Acyl carrier protein from bacteria offers a binder a mixed surface: across its helices and loops, greasy side chains lie among acidic ones. A nanobody must cover the former without leaving the charges of the latter stranded away from water.

The target sequence is: MPTEDKLKKIFAEALGIPHGIVDDNLKYAELAEWDSVAHMTLIAAIEEAFDIMMDAEDVIEMSSFVRAKQIVAKYHQ

The starting nanobody is: QVQLQESGGGLVQAGGSLRLSCAASGNTSGLALAGWYRQAPGKEREFVAAILGDDRTNYADSVKGRFTISRDNAKNTVYLQMNSLKPEDTAVYYCASSPLIYWGQGTQVTVSS

Co-folded model of the target and the binder:
């Protein structure tokens, strides 16, 4: 499964939102389902799915789906 | 909504120590992700330290071994212990939370040689 499609599924499941709204316009500040508790759930799901452990700086800076793609790419070749 | 208030800044001699505090109010679940950033005159704001709800931490290379971030959940407060301060640590220090959505007003740290 392509990395972007895998990440979309993780976002949809972790945030409890439809797959169709997970795109480059999805931002933490603009989505009520994406609060700080949901963020840590999302992080845990990403780390499990990609078998990675992200630095705290990367986690706190993951404020959008675009940023999530960029950050995960740093860890998953 | 989360309000963040930094305190503990001031003037200190090189080699000295300061402890910054970032107190949260409002919807306090926002301190599950907290970080410190700093901005020196004429420079871009830069990352200093972060702490997550699982207590994972990381630091900018320039402060590793000298600064320690910590959290007191009972007080809804995040701290930055700054030791062995250098003139290049002079900056306004900002607390941030909730993937960079909430920011404090900043506290000035001035390190004199």
């Amino acid at each position: 499964m392509p990395t972007e499609d895998k990440l979309k599924k993780i976002f949809a499941e972790a945030l409890g939102i439809p797959h169709g709204i997970v795109d480059d316009n999805l931002k933490y500040a603009e989505l009520a389902e994406w609060d700080s508790v949901a963020h840590m759930t999302l992080i845990a799901a990403i780390e499990e799915a990609f078998d990675i452990m992200m630095d705290a700086e990367d986690v706190i800076e993951m404020s959008s789906f675009v940023r999530a793609k960029q950050i995960v790419a740093k860890y998953h070749q | 909504q989360v309000q963040l208030q930094e305190s503990g800044g001031g003037l200190v001699q090189a080699g000295g120590s300061l402890r910054l505090s970032c107190a949260a109010s409002g919807n306090t679940s926002g301190l599950a992700l907290a970080g410190w950033y700093r901005q020196a005159p004429g420079k871009e704001r830069e990352f200093v330290a972060a702490i997550l709800g699982d207590d994972r931490t990381n630091y900018a290379d320039s402060v590793k071994g000298r600064f320690t971030i910590s959290r007191d959940n009972a007080k809804n407060t995040v701290y930055l212990q700054m030791n062995s301060l250098k003139p290049e640590d002079t900056a306004v220090y900002y607390c941030a939370s909730s993937p960079l959505i909430y920011w404090g007003q900043g506290t000035q740290v001035t390190v004199s040689s």

All structures and binding effects here are inferred by computation, not observed. Numbering runs sequentially along each chain and follows no antibody scheme. Each variant is made from, and compared with, the best design so far, called the template.

At the start, the binder's L33 in CDR1 touches target S36, H39, M40, V59 and I60. CDR2 lies along the target stretch from M53 to V59, CDR3 gathers around target Y28, and the framework's Y37 hydrogen-bonds to target E61.

What do S29N in CDR1 and S98M in CDR3 do to predicted affinity? They lower it. Asparagine, like serine, only grazes target S36. Methionine keeps the contact with target Y28 and also reaches S36, but the extra reach brings no net benefit. The template stays.

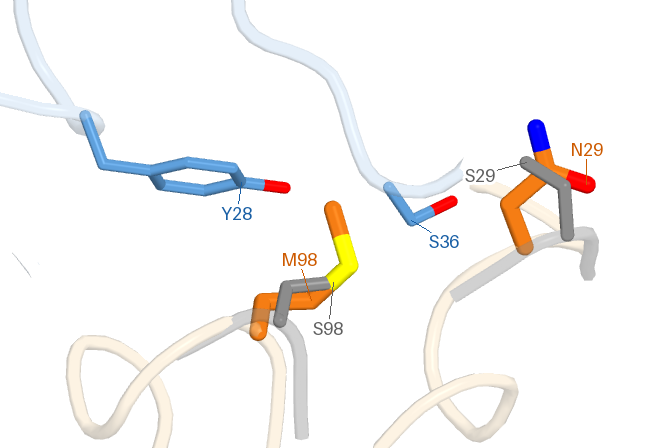
S98M and S29N are shown near target Y28 and S36, with old side chains gray, new ones orange and target residues blue. In every panel, a dashed line is a polar contact in that particular model; the text counts only contacts that most of the models share.

Is the variant with R56T in CDR2 and S98D predicted to bind more strongly than the template? No, more weakly. The binder's R56 forms a salt bridge with target E47, rests on M53 and hydrogen-bonds to the backbone of M54. Threonine, short and neutral, does none of this. The new aspartate hydrogen-bonds to target Y28, which apparently cannot compensate.

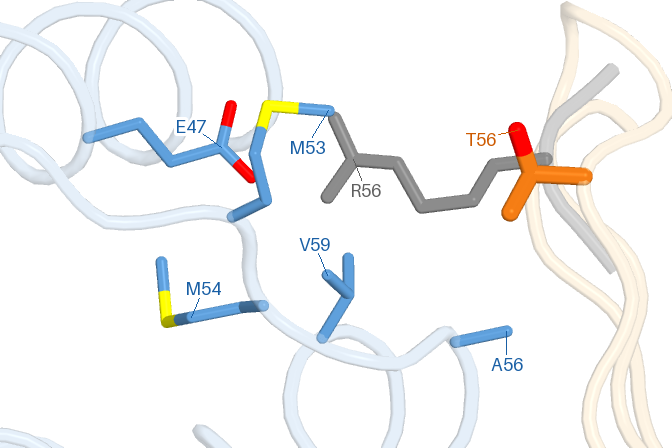
R56T is shown with target E47, M53, M54, A56 and V59.

If R56K and S98R were the only differences from the template, would predicted binding remain the same? No, it would fall sharply. The complex cannot be modelled reliably, so no contacts explain this. Lysine keeps the charge but lacks arginine's broad hydrogen-bonding tip, while arginine is far bulkier than serine; either could matter.

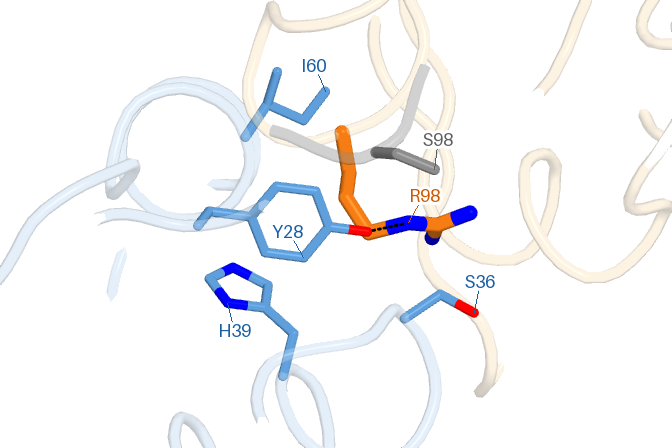
S98R is shown with target Y28, S36, H39 and I60.

Is predicted binding diminished by P99L in CDR3? No, it is about level. Leucine keeps proline's contacts with target Y28, H39 and S63 and adds I60, which the binder's Y37 now also touches. The binder's S98 loses target Y28, so gains and losses may cancel. The change is not kept.

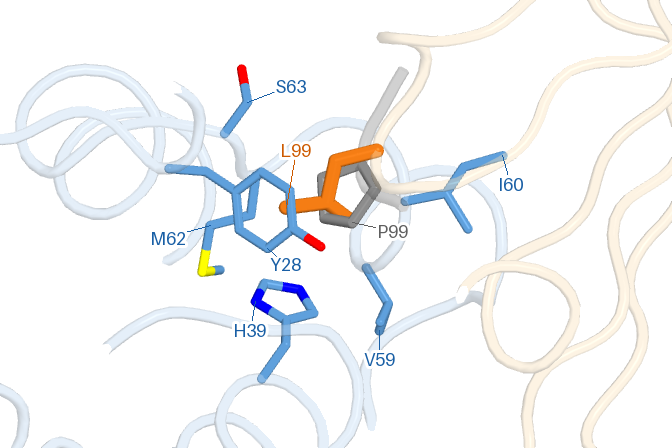
P99L is shown with target Y28, H39, V59, I60, M62 and S63.

What does S98M alone do to predicted affinity? It lowers it. Methionine again spans target Y28 and S36, while the binder's L33 loses target I60 and its N58 trades target E57 for D55. The longer side chain may shift the nanobody's seating, and it could account for the first variant's decline.

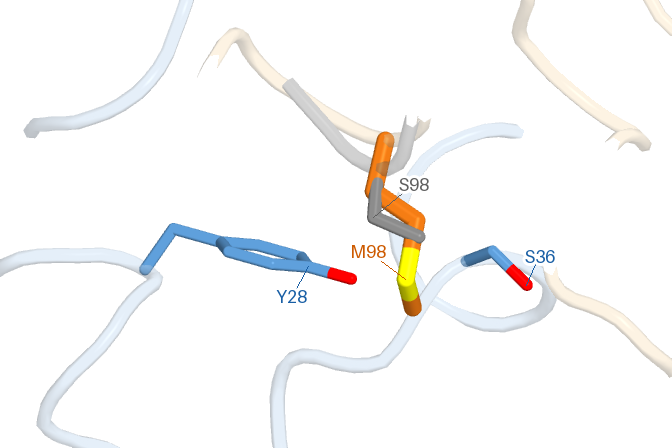
S98M is shown with target Y28 and S36.

Do A34L in CDR1 and T57A in CDR2 make a stronger predicted binder? No, a weaker one. The original residues only brush target I60 and A56, respectively. With no dependable model of the variant, the cause remains open.

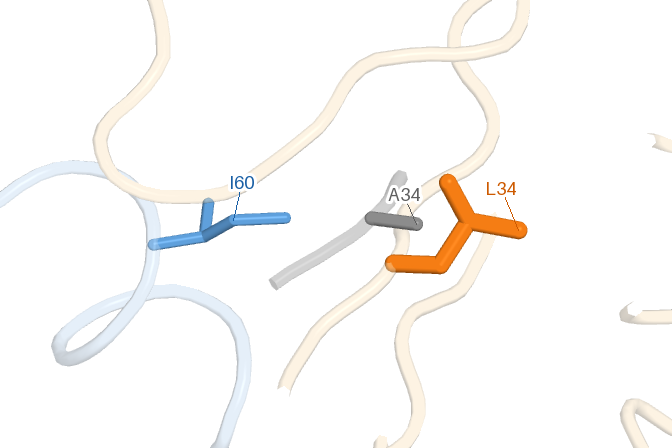
A34L is shown with target I60.

With L52I in CDR2 as the only difference, would predicted binding remain the same? Yes, roughly. Isoleucine holds target A56 and V59 but gives up M40. Elsewhere, the binder's P99 gains target M62 and its L33 loses target S36 and H39. The template stays.

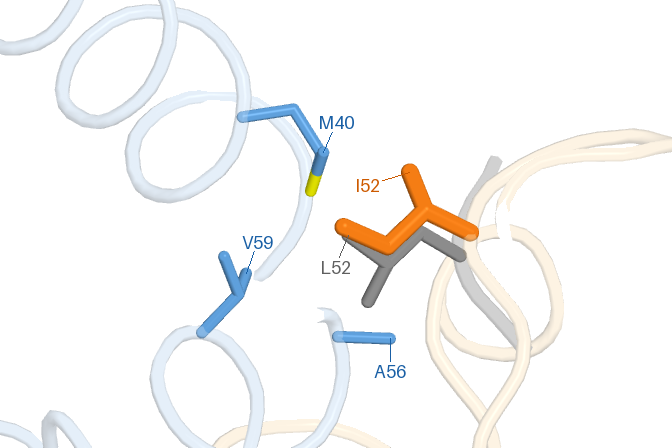
L52I is shown with target M40, A56 and V59.

Do S29N and S98G diminish predicted binding? No, it is essentially undiminished. Asparagine skims target S36 and V37, and glycine retains only a faint touch on Y28. Removing the side chain at binder position 98 seems better tolerated than enlarging it. Neither change is kept.

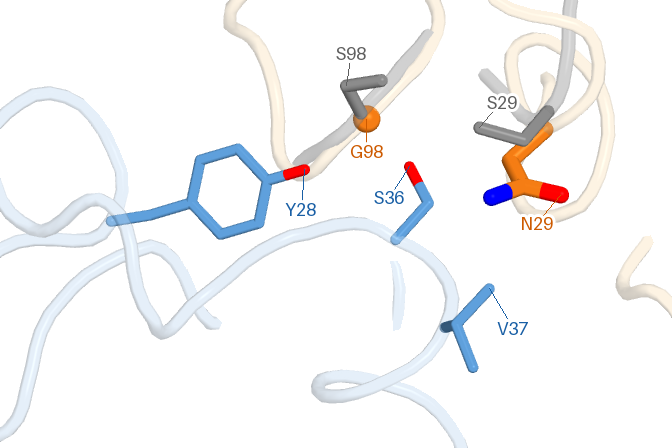
S29N and S98G are shown with target Y28, S36 and V37.

What do N58S in CDR2 and P99L do to predicted affinity? They raise it. Serine keeps asparagine's hydrogen bond to the backbone of target A56 but lets go of E57. Leucine again adds target I60, though the binder's L100 loses target I60 and E61. Since P99L alone is neutral, the smaller serine probably contributes, by itself or in concert with leucine. This variant becomes the template.

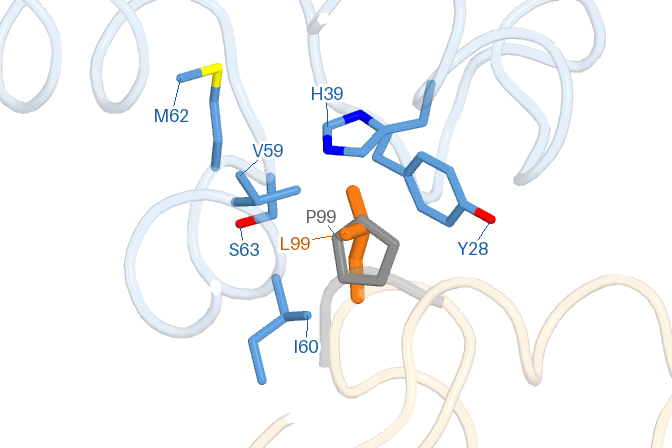
P99L is shown with target Y28, H39, V59, I60, M62 and S63.

Is the variant with S29R and L99F a stronger predicted binder? No, it is far weaker. Arginine gains a salt bridge to target D35 and contact with V37. Phenylalanine reaches target W34 and M62 but leaves I60, as does the binder's Y37. The rigid ring may fit poorly, though the two changes cannot be judged separately.

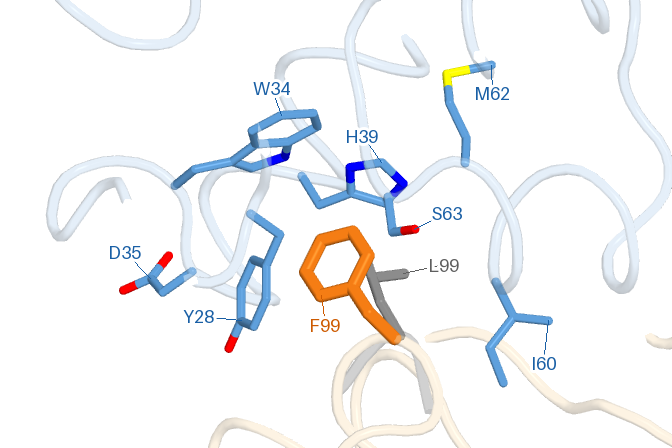
L99F is shown with target Y28, W34, D35, H39, I60, M62 and S63.

Would predicted binding remain the same with G53P in CDR2 and I101L in CDR3? No, it would increase. Glycine has no lasting contact, whereas proline settles against target M40, taking over from the binder's L33 and L52, and may stiffen the loop. Leucine meets target A29 where isoleucine met Y28. Either change could be responsible, and both enter the template.

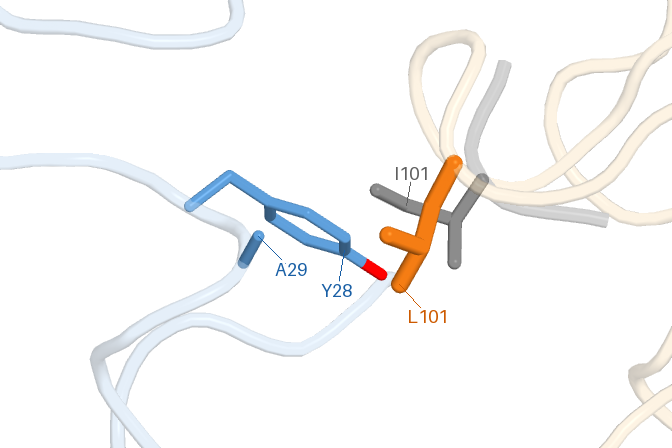
I101L is shown with target Y28 and A29.

Is predicted binding diminished by S58Q and L99Y? Yes, greatly. No trustworthy arrangement of the complex emerges. Both changes add bulk, one against target A56 and the other among target Y28, H39 and I60, so crowding is plausible but unproven.

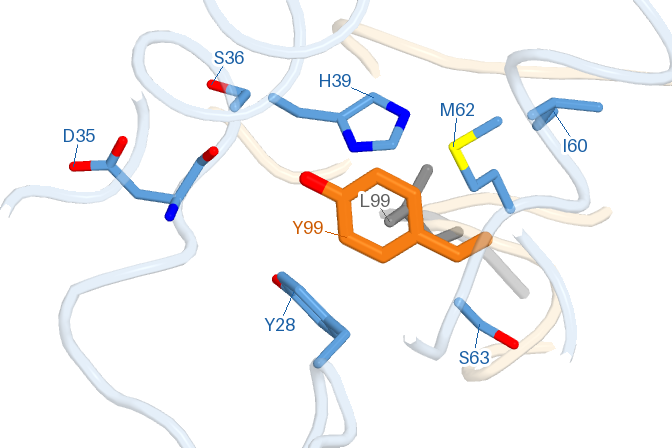
L99Y is shown with target Y28, D35, S36, H39, I60, M62 and S63.

What do A32G in CDR1 and R56L do to predicted affinity? They lower it. Glycine gives up a slight touch on target S36. Leucine can form neither the salt bridge to target E47 nor the hydrogen bond to the M54 backbone, and that loss is the likelier cause.

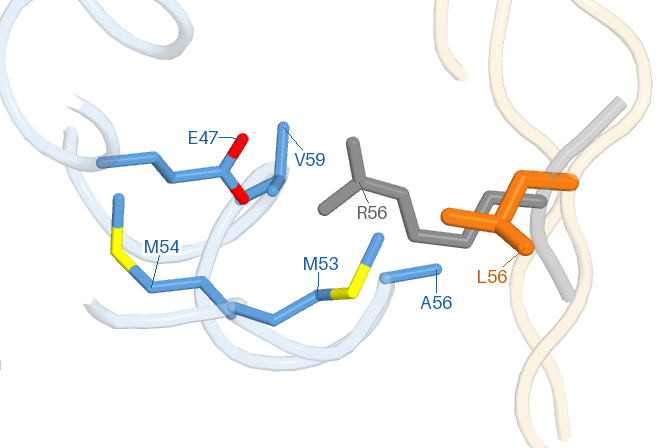
R56L is shown with target E47, M53, M54, A56 and V59.

Does L52I make the present template a stronger predicted binder? Yes, stronger. Both isomers touch target A56 and V59, and the binder's L33 loses target H39, so the contacts do not explain the gain. One possibility is that, with the binder's P53 now covering target M40, isoleucine no longer forfeits that contact as it did earlier. The change is kept.

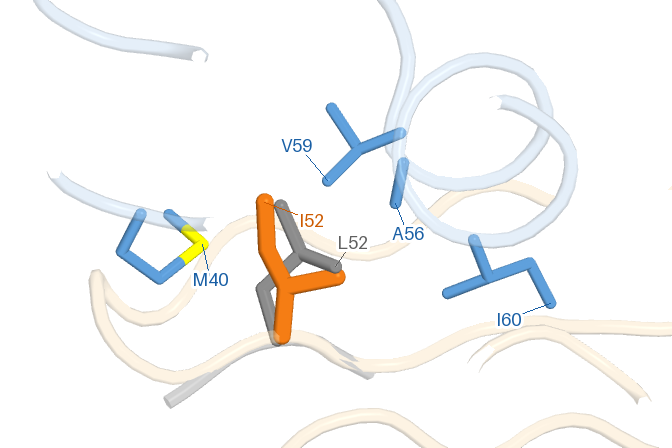
L52I is shown with target M40, A56, V59 and I60.

If T57S and L99E were the only differences, would predicted binding hold steady? No, it would decrease. Serine, like threonine, hardly meets target A56. Glutamate hydrogen-bonds to target Y28 and H39 but abandons W34, I60 and S63, and the binder's Y37 and A50 also lose target I60. The new bonds probably cannot repay lost nonpolar packing and the cost of partly burying a charge.

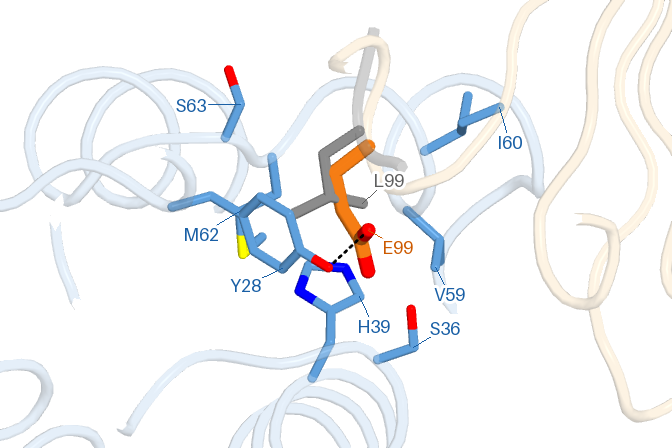
L99E is shown with target Y28, S36, H39, V59, I60, M62 and S63.

Do I52Q and T57K diminish predicted binding? Yes, by a wide margin. Glutamine still lies on target A56 and V59, but its polar amide is presumably a poor match for these hydrocarbon side chains. Lysine only grazes target A56, and the binder's Y37 and A50 again lose target I60. Neither change is tested alone.

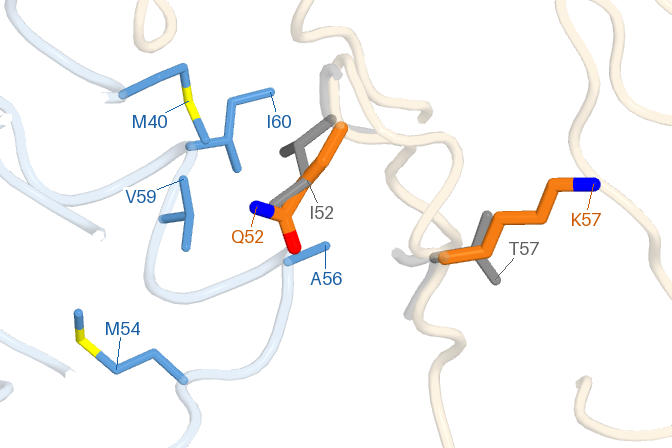
I52Q and T57K are shown with target M40, M54, A56, V59 and I60.

The best design carries L52I, G53P, N58S, P99L and I101L. Its interface is modelled with confidence, and it is predicted to bind far better than the starting nanobody.

Its sequence is: QVQLQESGGGLVQAGGSLRLSCAASGNTSGLALAGWYRQAPGKEREFVAAIIPDDRTSYADSVKGRFTISRDNAKNTVYLQMNSLKPEDTAVYYCASSLLLYWGQGTQVTVSS

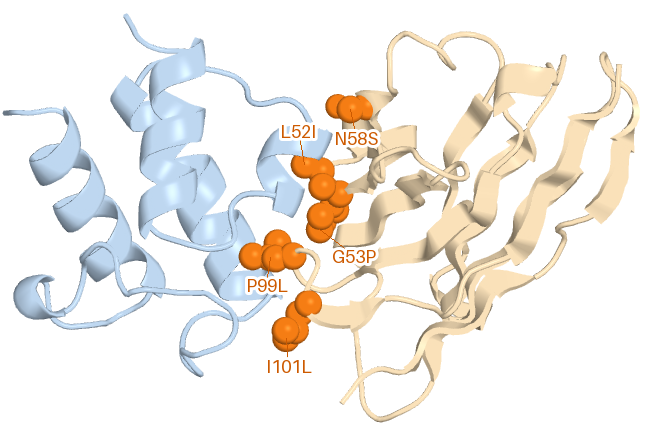
The whole final complex is shown with the target pale blue, the binder pale orange and side chains that differ from the start as orange spheres.

For this target, the predictions favor moderately sized nonpolar side chains at the center of the site. The binder's L99 sits among target Y28, W34, H39, I60 and S63, while its L33, Y37 and A50 help cover I60. Its I52 suits target A56 and V59, its P53 covers target M40, and its L101 lies by target Y28 and A29.

The favored polar contacts run from binder R56 to target E47 and the M54 backbone, from a small S58 to the target's A56 backbone, and from Y37 to target E61. The predictions argue against replacing R56, enlarging binder position 98, placing an aromatic ring or a charge at 99, or making 52 polar, although only the case against methionine at 98 rests on a single change. A new salt bridge or hydrogen bond does not ensure a predicted gain, and a change that is neutral in one template can help in another.